# Side-chain swaps in a nanobody against a DUF930 protein

The target, a DUF930 domain-containing protein from an unclassified Methylobacterium: MEQRCDARAGGEVSRQHPGLQADKVIAYALADPQEHGTEVVAPGAVVRSRGRWFRLSFRCRTTPDGLGIVAFEHTLGPEIRGWDMSKLYRGD

The starting binder, a nanobody: QVQLVESGGGLVQAGGSLRLSCAASGSILSTALVGWYRQAPGKQRELVAAITSRRRTFYADSVKGRFTLSRDNAKNTVYLQMNSLKPEDTAVYYCNVPVYSDYWGQGTQVTVSS

The predicted pose of the binder on its target:
Amino acid sequence: MEQRCDARAGGEVSRQHPGLQADKVIAYALADPQEHGTEVVAPGAVVRSRGRWFRLSFRCRTTPDGLGIVAFEHTLGPEIRGWDMSKLYRGD
Amino acid sequence: QVQLVESGGGLVQAGGSLRLSCAASGSILSTALVGWYRQAPGKQRELVAAITSRRRTFYADSVKGRFTLSRDNAKNTVYLQMNSLKPEDTAVYYCNVPVYSDYWGQGTQVTVSS
């Protein structure tokens, strides 16, 4: 469920924001995601593009089996500065 | 609306210790990353340390080994333990939660005399 939503988030960021090529999304980086039924709300996600990290929020609703996505929305936030996100989340 | 309240600042001799606290209404601190920033006179605000909801930590090089973050989810509080304090650590210290509209406290003064 969350993995499908993370993959969709990366695809949507790359598609909708020229100059970005998302290669990693961490849904829980800045805050725990909220899961209720088939919906994931990630208010504190982050996305990596070419070594740079950006704040990201998204909402993702899946099919009951978690294999399909029926709704997806996101907001890209500013670049994260001053934090070494790569060290903090290297193994994620 | 979430309010963050810092406490624990004060005057201390070089080599001494202080523990800062960041408390919030509600459960935001148990589910979110908390950052500590400081600002000395004439300088820009700088990130000092951060702790995630899953207790992963980041420390600025200038404080690594001397400062320790912890969180007590039962008390909805994050602590910054500051040991081996130096005059260069003198600053106003702020806690921050970098989600939604970025929540900041009003700051607590730390003064380290030589």

The site joins the target's loop at Tyr28 to Asp32 with its stretch around Trp83 and Leu88, along with Pro43 and Arg55. The binder meets it mainly through its three variable loops, CDR1 to CDR3. Numbering runs sequentially along each chain rather than following an antibody scheme.

Every structure and effect here comes from computer prediction, not measurement. Each step is made on the best design so far, called the template, and compared with it.

## Serine at 52, isoleucine at 99

How do serine in place of Thr52 and isoleucine in place of Val99 affect binding strength?

Prediction: It decreases, and the template stays.

In CDR2, Ser52 gives up threonine's packing against target Leu88. In CDR3, the larger Ile99 shifts from target Leu30 to Ala31, Pro43 and Gly44. Binder Arg56 also loses its hydrogen bond to target Leu88. Either swap could be responsible.

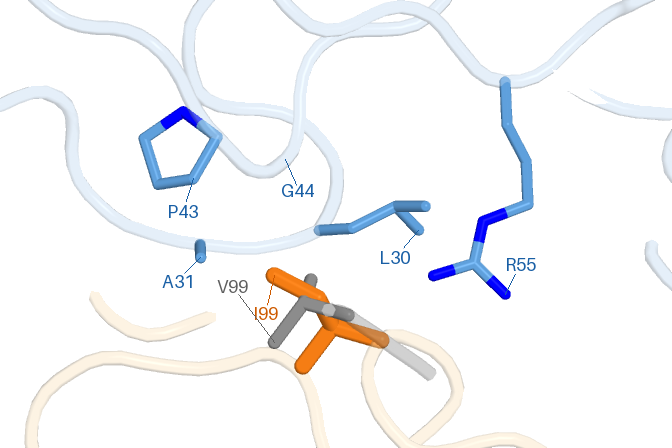
Isoleucine (orange) in place of Val99 (gray), with target Leu30, Ala31, Pro43 and Gly44 (blue). Only one of the repeated predictions is pictured each time, with dashes for its possible hydrogen bonds; only those that persist from model to model count as bonds in the text.

## Asparagine at 31, alanine at 53

Do asparagine in place of Thr31 and alanine in place of Ser53 make a weaker binder?

Prediction: No, binding is about the same, so neither is kept.

In CDR1, Asn31 stops packing on target Asp32 but keeps the backbone hydrogen bond, which needs no particular side chain. Ala53 lacks serine's hydroxyl and loses its bond to that aspartate. A new salt bridge there from binder Arg54 may compensate.

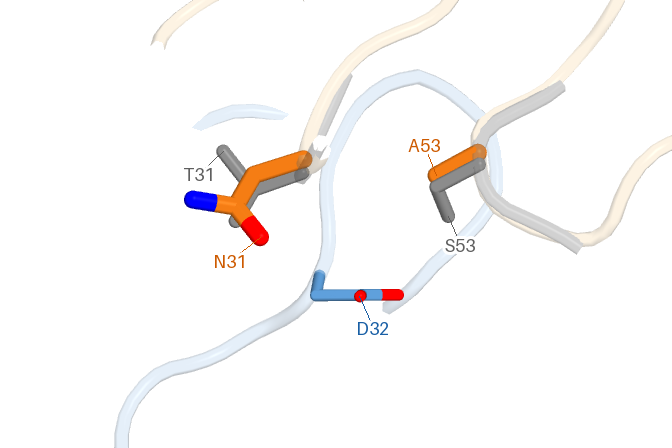
Asparagine in place of Thr31 and alanine in place of Ser53, with target Asp32.

## Aspartate at 52, tyrosine at 58

Is the variant with aspartate in place of Thr52 and tyrosine in place of Phe58 an improvement?

Prediction: No, it falls behind the template.

Asp52 has no lasting contact, and its charge is a poor match for target Leu88, where threonine rests. Tyr58, also in CDR2, moves from target Asp84 to Lys87 and Leu88. Both replacements of Thr52 lose the leucine contact, a possible cause, though neither is tested alone.

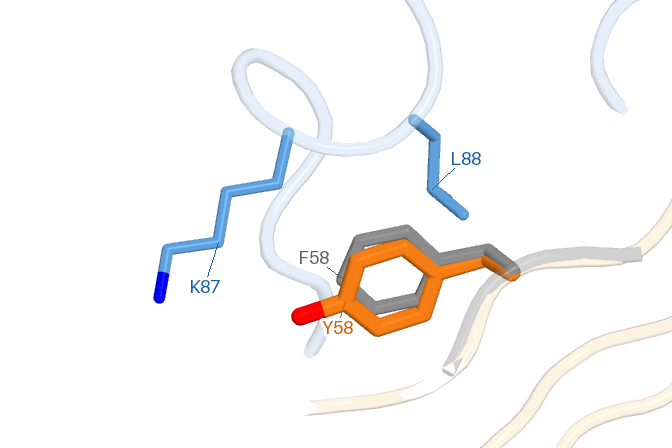
Tyrosine in place of Phe58, with target Lys87 and Leu88 and the old binder laid onto the new pose.

## Histidine at 32

With histidine in place of Ala32, does the binder retain less affinity?

Prediction: No, it retains about the same, and the template stands.

The ring lies against target Ala31, as alanine's methyl does, so this CDR1 position seems to have spare room. Binder Tyr100 leaves target Pro43 while binder Ala50 gains contact with target Trp83.

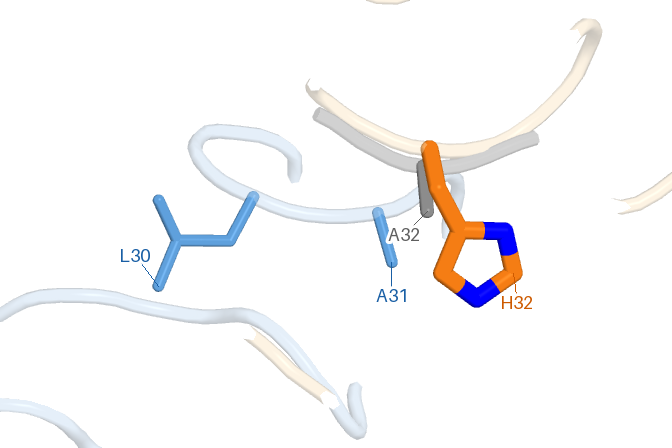
Histidine in place of Ala32, with target Leu30 and Ala31.

## Glycine at 98

Is the binder improved by glycine in place of Pro98?

Prediction: It appears not; binding worsens, and proline stays.

Pro98 packs on target Trp83 and hydrogen-bonds through its backbone to target Arg55. Glycine only grazes them, and new contacts from binder Leu33 and Tyr37 do not make up the difference. Proline's rigid ring probably holds CDR3 in a shape that flexible glycine cannot maintain.

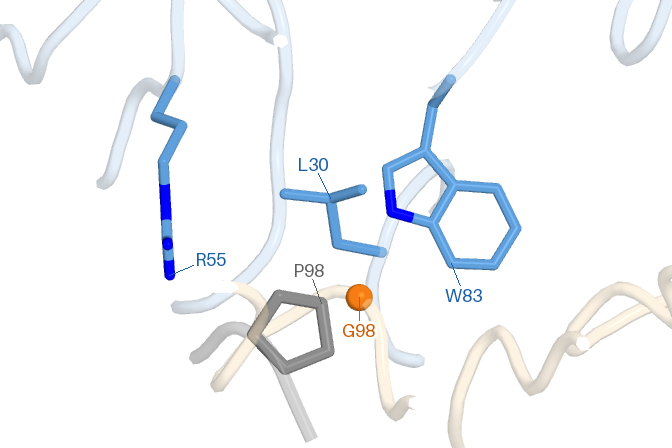
Glycine in place of Pro98, with target Leu30, Arg55 and Trp83.

## Asparagine at 56, arginine at 98

Would asparagine in place of Arg56, with arginine in place of Pro98, be a gain or a loss?

Prediction: A large loss, and both are dropped.

The variant has no reliable bound arrangement, so its contacts cannot be read. In CDR2, Arg56 reaches target Leu88, Tyr89 and Asp92, a span too long for asparagine. Arg98 removes proline's rigidity and could bring positive charge near target Arg55.

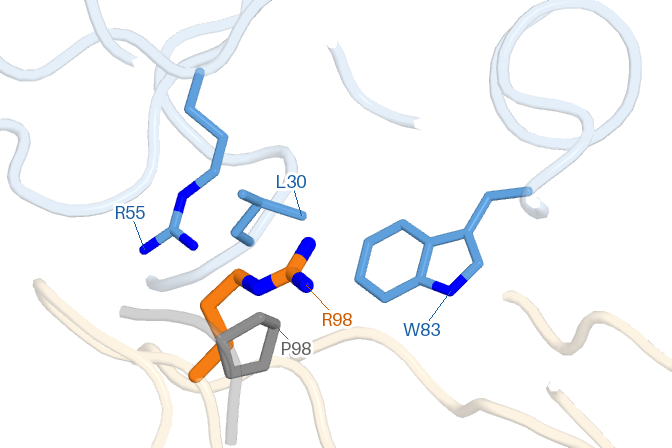
Arginine in place of Pro98, laid onto the template's pose, with target Leu30, Arg55 and Trp83.

## Phenylalanine at 33, tryptophan at 100

What do phenylalanine in place of Leu33 and tryptophan in place of Tyr100 do to binding strength?

Prediction: It decreases, so the template is unchanged.

In CDR1, Phe33 keeps leucine's backbone bond to target Leu30 and its packing on Leu30 and Trp83, and adds Leu88. In CDR3, Trp100 loses tyrosine's contact with target Pro43. Binder Ala32 and Phe58 also lose their packing, suggesting that the added bulk displaces other parts of the interface.

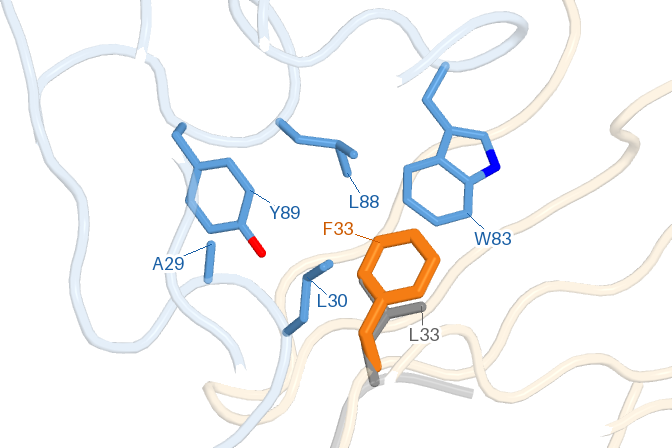
Phenylalanine in place of Leu33, with target Leu30, Trp83 and Leu88.

## Valine at 56

Does valine in place of Arg56 weaken the binder?

Prediction: No, binding is essentially unchanged, and arginine stays.

Valine forfeits the hydrogen bond to target Leu88 and the salt bridge with target Asp92. It packs on target Lys87 and Leu88 instead, while the backbone of binder Thr57 bonds to that lysine. The salt bridge therefore looks dispensable.

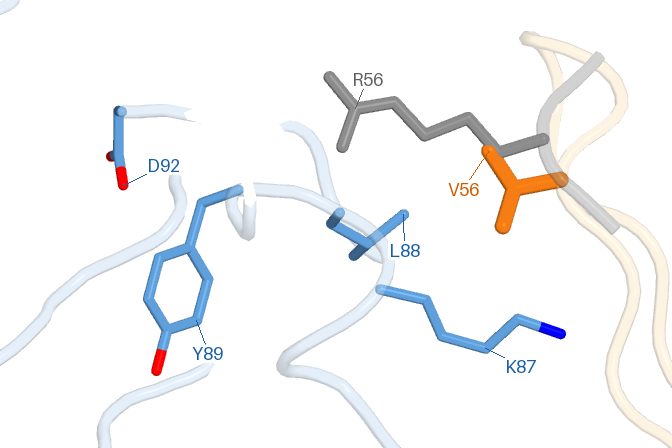
Valine in place of Arg56, with target Lys87, Leu88, Tyr89 and Asp92.

## Phenylalanine at 29, leucine at 58

Do phenylalanine in place of Leu29 and leucine in place of Phe58 improve on the template?

Prediction: Yes, and this variant becomes the template.

Position 29, in CDR1, makes no stable target contact with either residue. Position 58 moves from target Asp84 to Trp83, a more natural partner for a hydrophobic side chain. That may help, but so could an effect of Phe29 on loop shape.

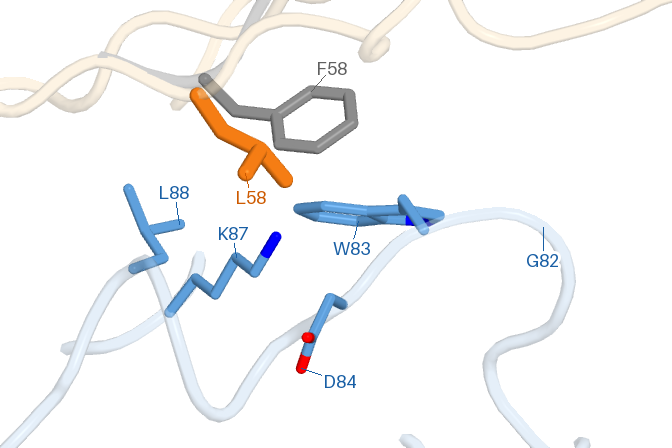
Leucine in place of Phe58, with target Trp83, Asp84, Lys87 and Leu88.

## Leucine at 53 and 56

With leucine in place of both Ser53 and Arg56, does the binder retain less affinity?

Prediction: Yes, far less, and neither swap survives.

No dependable pose emerges. Leucine cannot reproduce serine's hydrogen bond to target Asp32 or arginine's polar links to target Leu88 and Asp92. Since alanine at 53 and valine at 56 are tolerated in separate steps, leucine's size or the combination may be the trouble.

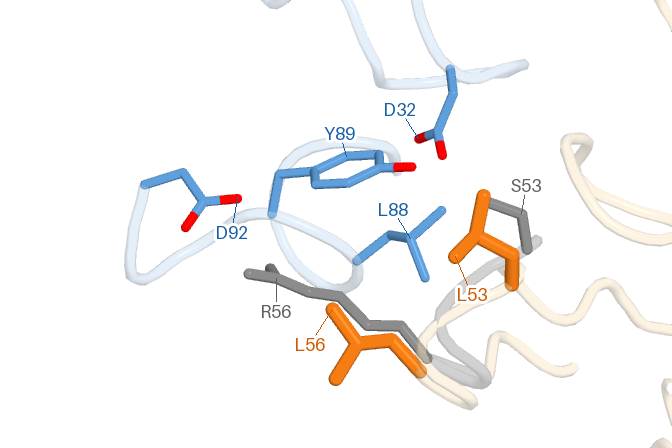
Leucine in place of Arg56 and Ser53, with target Asp32, Leu88, Tyr89 and Asp92.

## Histidine at 32, phenylalanine at 54

Is the binder improved by histidine in place of Ala32 and phenylalanine in place of Arg54?

Prediction: It appears so, and both enter the template.

In this template, CDR2's Arg54 only brushes target Asp32. Phe54 settles against target Tyr28, Leu88, Tyr89 and Arg90, whose rings and hydrocarbon segments suit an aromatic side chain. His32 firms up contact with target Ala31. Histidine alone is neutral on the earlier template, which points toward Phe54 without proving it.

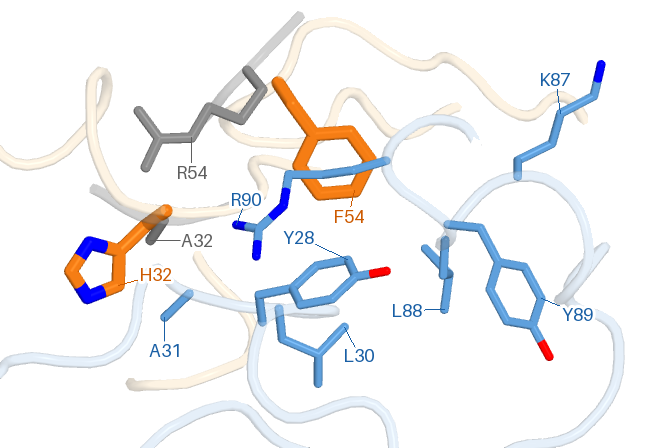
Phenylalanine in place of Arg54 and histidine in place of Ala32, with target Tyr28, Ala31, Leu88, Tyr89 and Arg90.

## Valine at 58, alanine at 99

Would valine in place of Leu58, with alanine in place of Val99, be a gain or a loss?

Prediction: A loss, so the template holds.

Leu58 now rests on target Lys87, and valine does too. Ala99, like Val99, touches target Leu30. With the partners unchanged, the contacts offer no explanation, though smaller side chains may bury less surface.

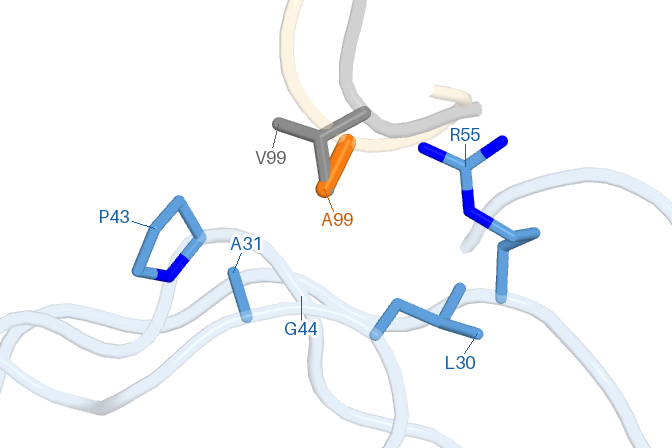
Alanine in place of Val99, with target Leu30, Ala31 and Pro43.

## Threonine at 56, glutamate at 98

What is the impact of threonine in place of Arg56 and glutamate in place of Pro98?

Prediction: Binding strength decreases sharply, and both are discarded.

The modelled pose is too uncertain to interpret. In the template, Arg56 lies against target Lys87, despite their like charges, and bonds to the backbone of target Tyr89. Pro98 bonds to target Arg55. Because threonine is shaped like the tolerated valine, losing proline is the likelier cause.

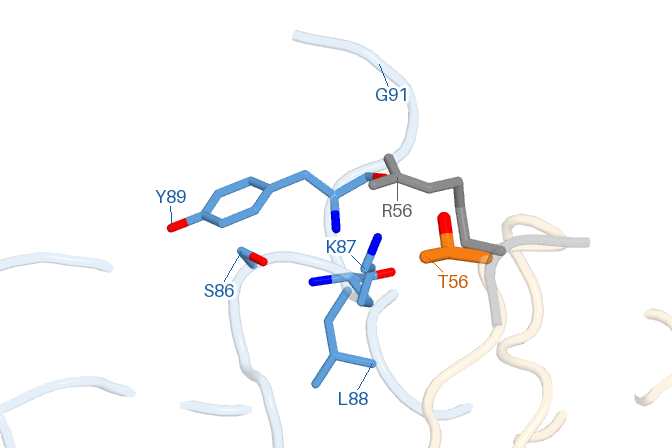
Threonine in place of Arg56, laid onto the template's pose, with target Ser86, Lys87, Leu88 and Tyr89.

## Valine at 33, tryptophan at 56

Do valine in place of Leu33 and tryptophan in place of Arg56 make a weaker binder?

Prediction: Yes, weaker, and the template remains.

Val33 keeps the backbone bond and the packing on target Leu30 and Trp83, though with a shorter reach. Trp56 leaves target Lys87 to lie on Tyr89 and Arg90, losing arginine's hydrogen bond. Either looser packing or the missing bond could contribute.

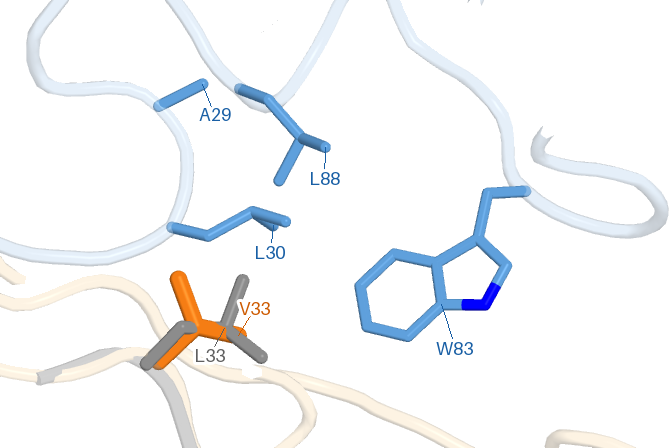
Valine in place of Leu33, with target Leu30, Trp83 and Leu88.

## Glutamate at 100

Is the variant with glutamate in place of Tyr100 an improvement?

Prediction: Yes, and it takes over as the template.

Neither residue holds a lasting target contact here, but neighboring binder Val99 gains packing on target Ala31 and Pro43. The benefit seems indirect: a side chain at home in water may let CDR3 settle more closely.

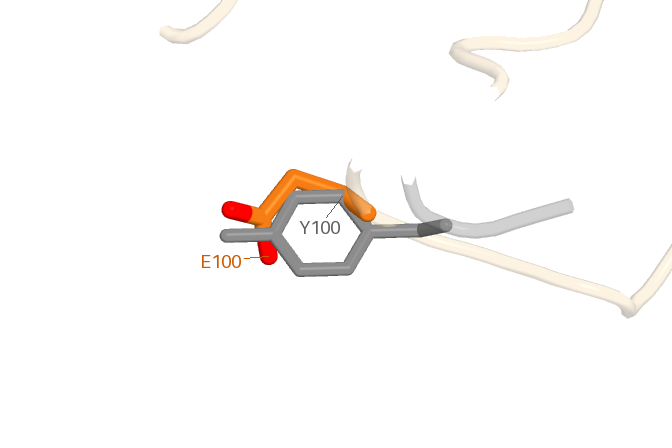
Glutamate in place of Tyr100, with no target residue close enough to draw.

## Tyrosine at 30

With tyrosine in place of Ser30, does the binder retain less affinity?

Prediction: Yes, it retains less, so serine stays.

At this CDR1 position, both residues merely skim target Asp32, and the ring finds nothing to pack against. Binder Leu58 even gains contact with target Leu88, so the contacts leave the decline unexplained.

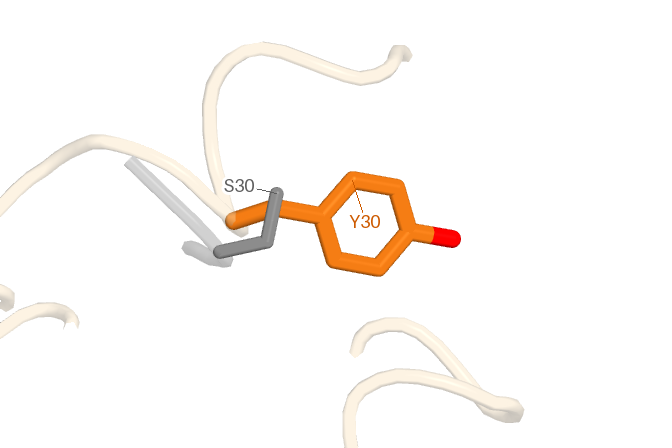
Tyrosine in place of Ser30, with no target residue near enough to show.

## Arginine at 54, glutamate at 98

Is the binder improved by arginine in place of Phe54 and glutamate in place of Pro98?

Prediction: It appears not; binding worsens greatly, and neither is adopted.

Arg54 keeps contact with target Tyr28 but abandons Leu88, Tyr89 and Arg90. Glu98 replaces proline's backbone bond to target Arg55 with a salt bridge and touches target Trp83. That charge pair apparently cannot offset losing the aromatic packing, the loop's rigidity, or both.

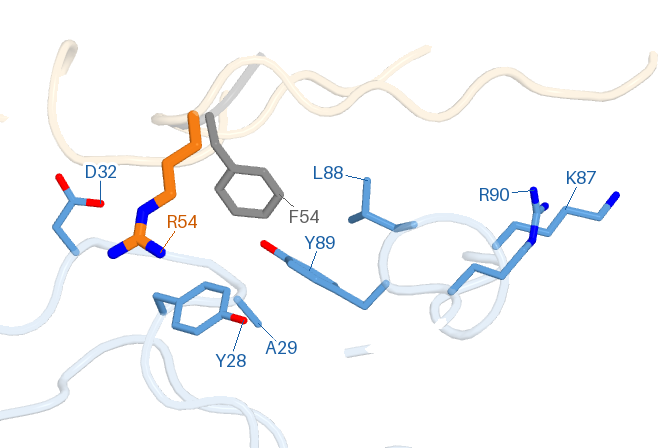
Arginine in place of Phe54, with target Tyr28, Leu88, Tyr89 and Arg90.

## What this target wants from a binder

The best design carries Phe29, His32, Phe54, Leu58 and Glu100: QVQLVESGGGLVQAGGSLRLSCAASGSIFSTHLVGWYRQAPGKQRELVAAITSFRRTLYADSVKGRFTLSRDNAKNTVYLQMNSLKPEDTAVYYCNVPVESDYWGQGTQVTVSS

It is predicted to bind far better than the starting nanobody, with a confidently modelled interface.

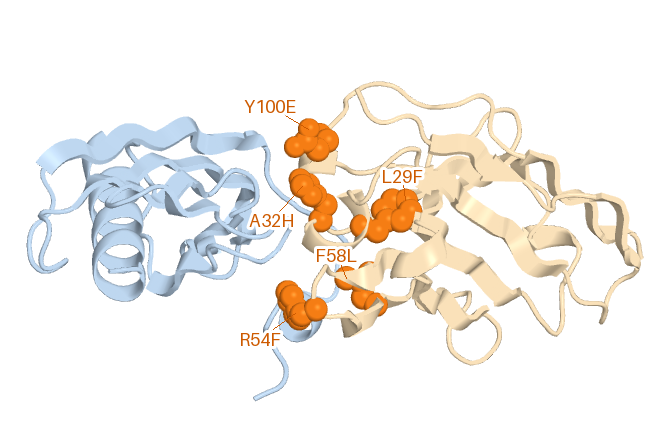
The final complex, with the target pale blue, the binder pale orange and the changed side chains as orange spheres.

The predictions favor a binder that pairs backbones with the target and packs hydrophobic side chains around that pairing. Binder Thr31 and Leu33 make backbone bonds to target Asp32 and Leu30, while binder Leu33 and framework Leu47 cover target Trp83. In CDR2, they favor an aromatic ring at 54, against target Tyr28 and Leu88 to Arg90, and leucine at 58, although neither is tested alone. In CDR3, they favor rigid proline at 98, valine at 99 against target Leu30, Ala31 and Pro43, and glutamate over tyrosine at 100.

Binder position 32 accepts alanine or histidine, and 56 accepts arginine or, on the starting template, valine. Avoid replacing Pro98 or putting tyrosine at 30. On the less certain evidence of paired swaps, the predictions also discourage replacing Thr52, resizing Leu33 or Val99, and placing leucine at both 53 and 56.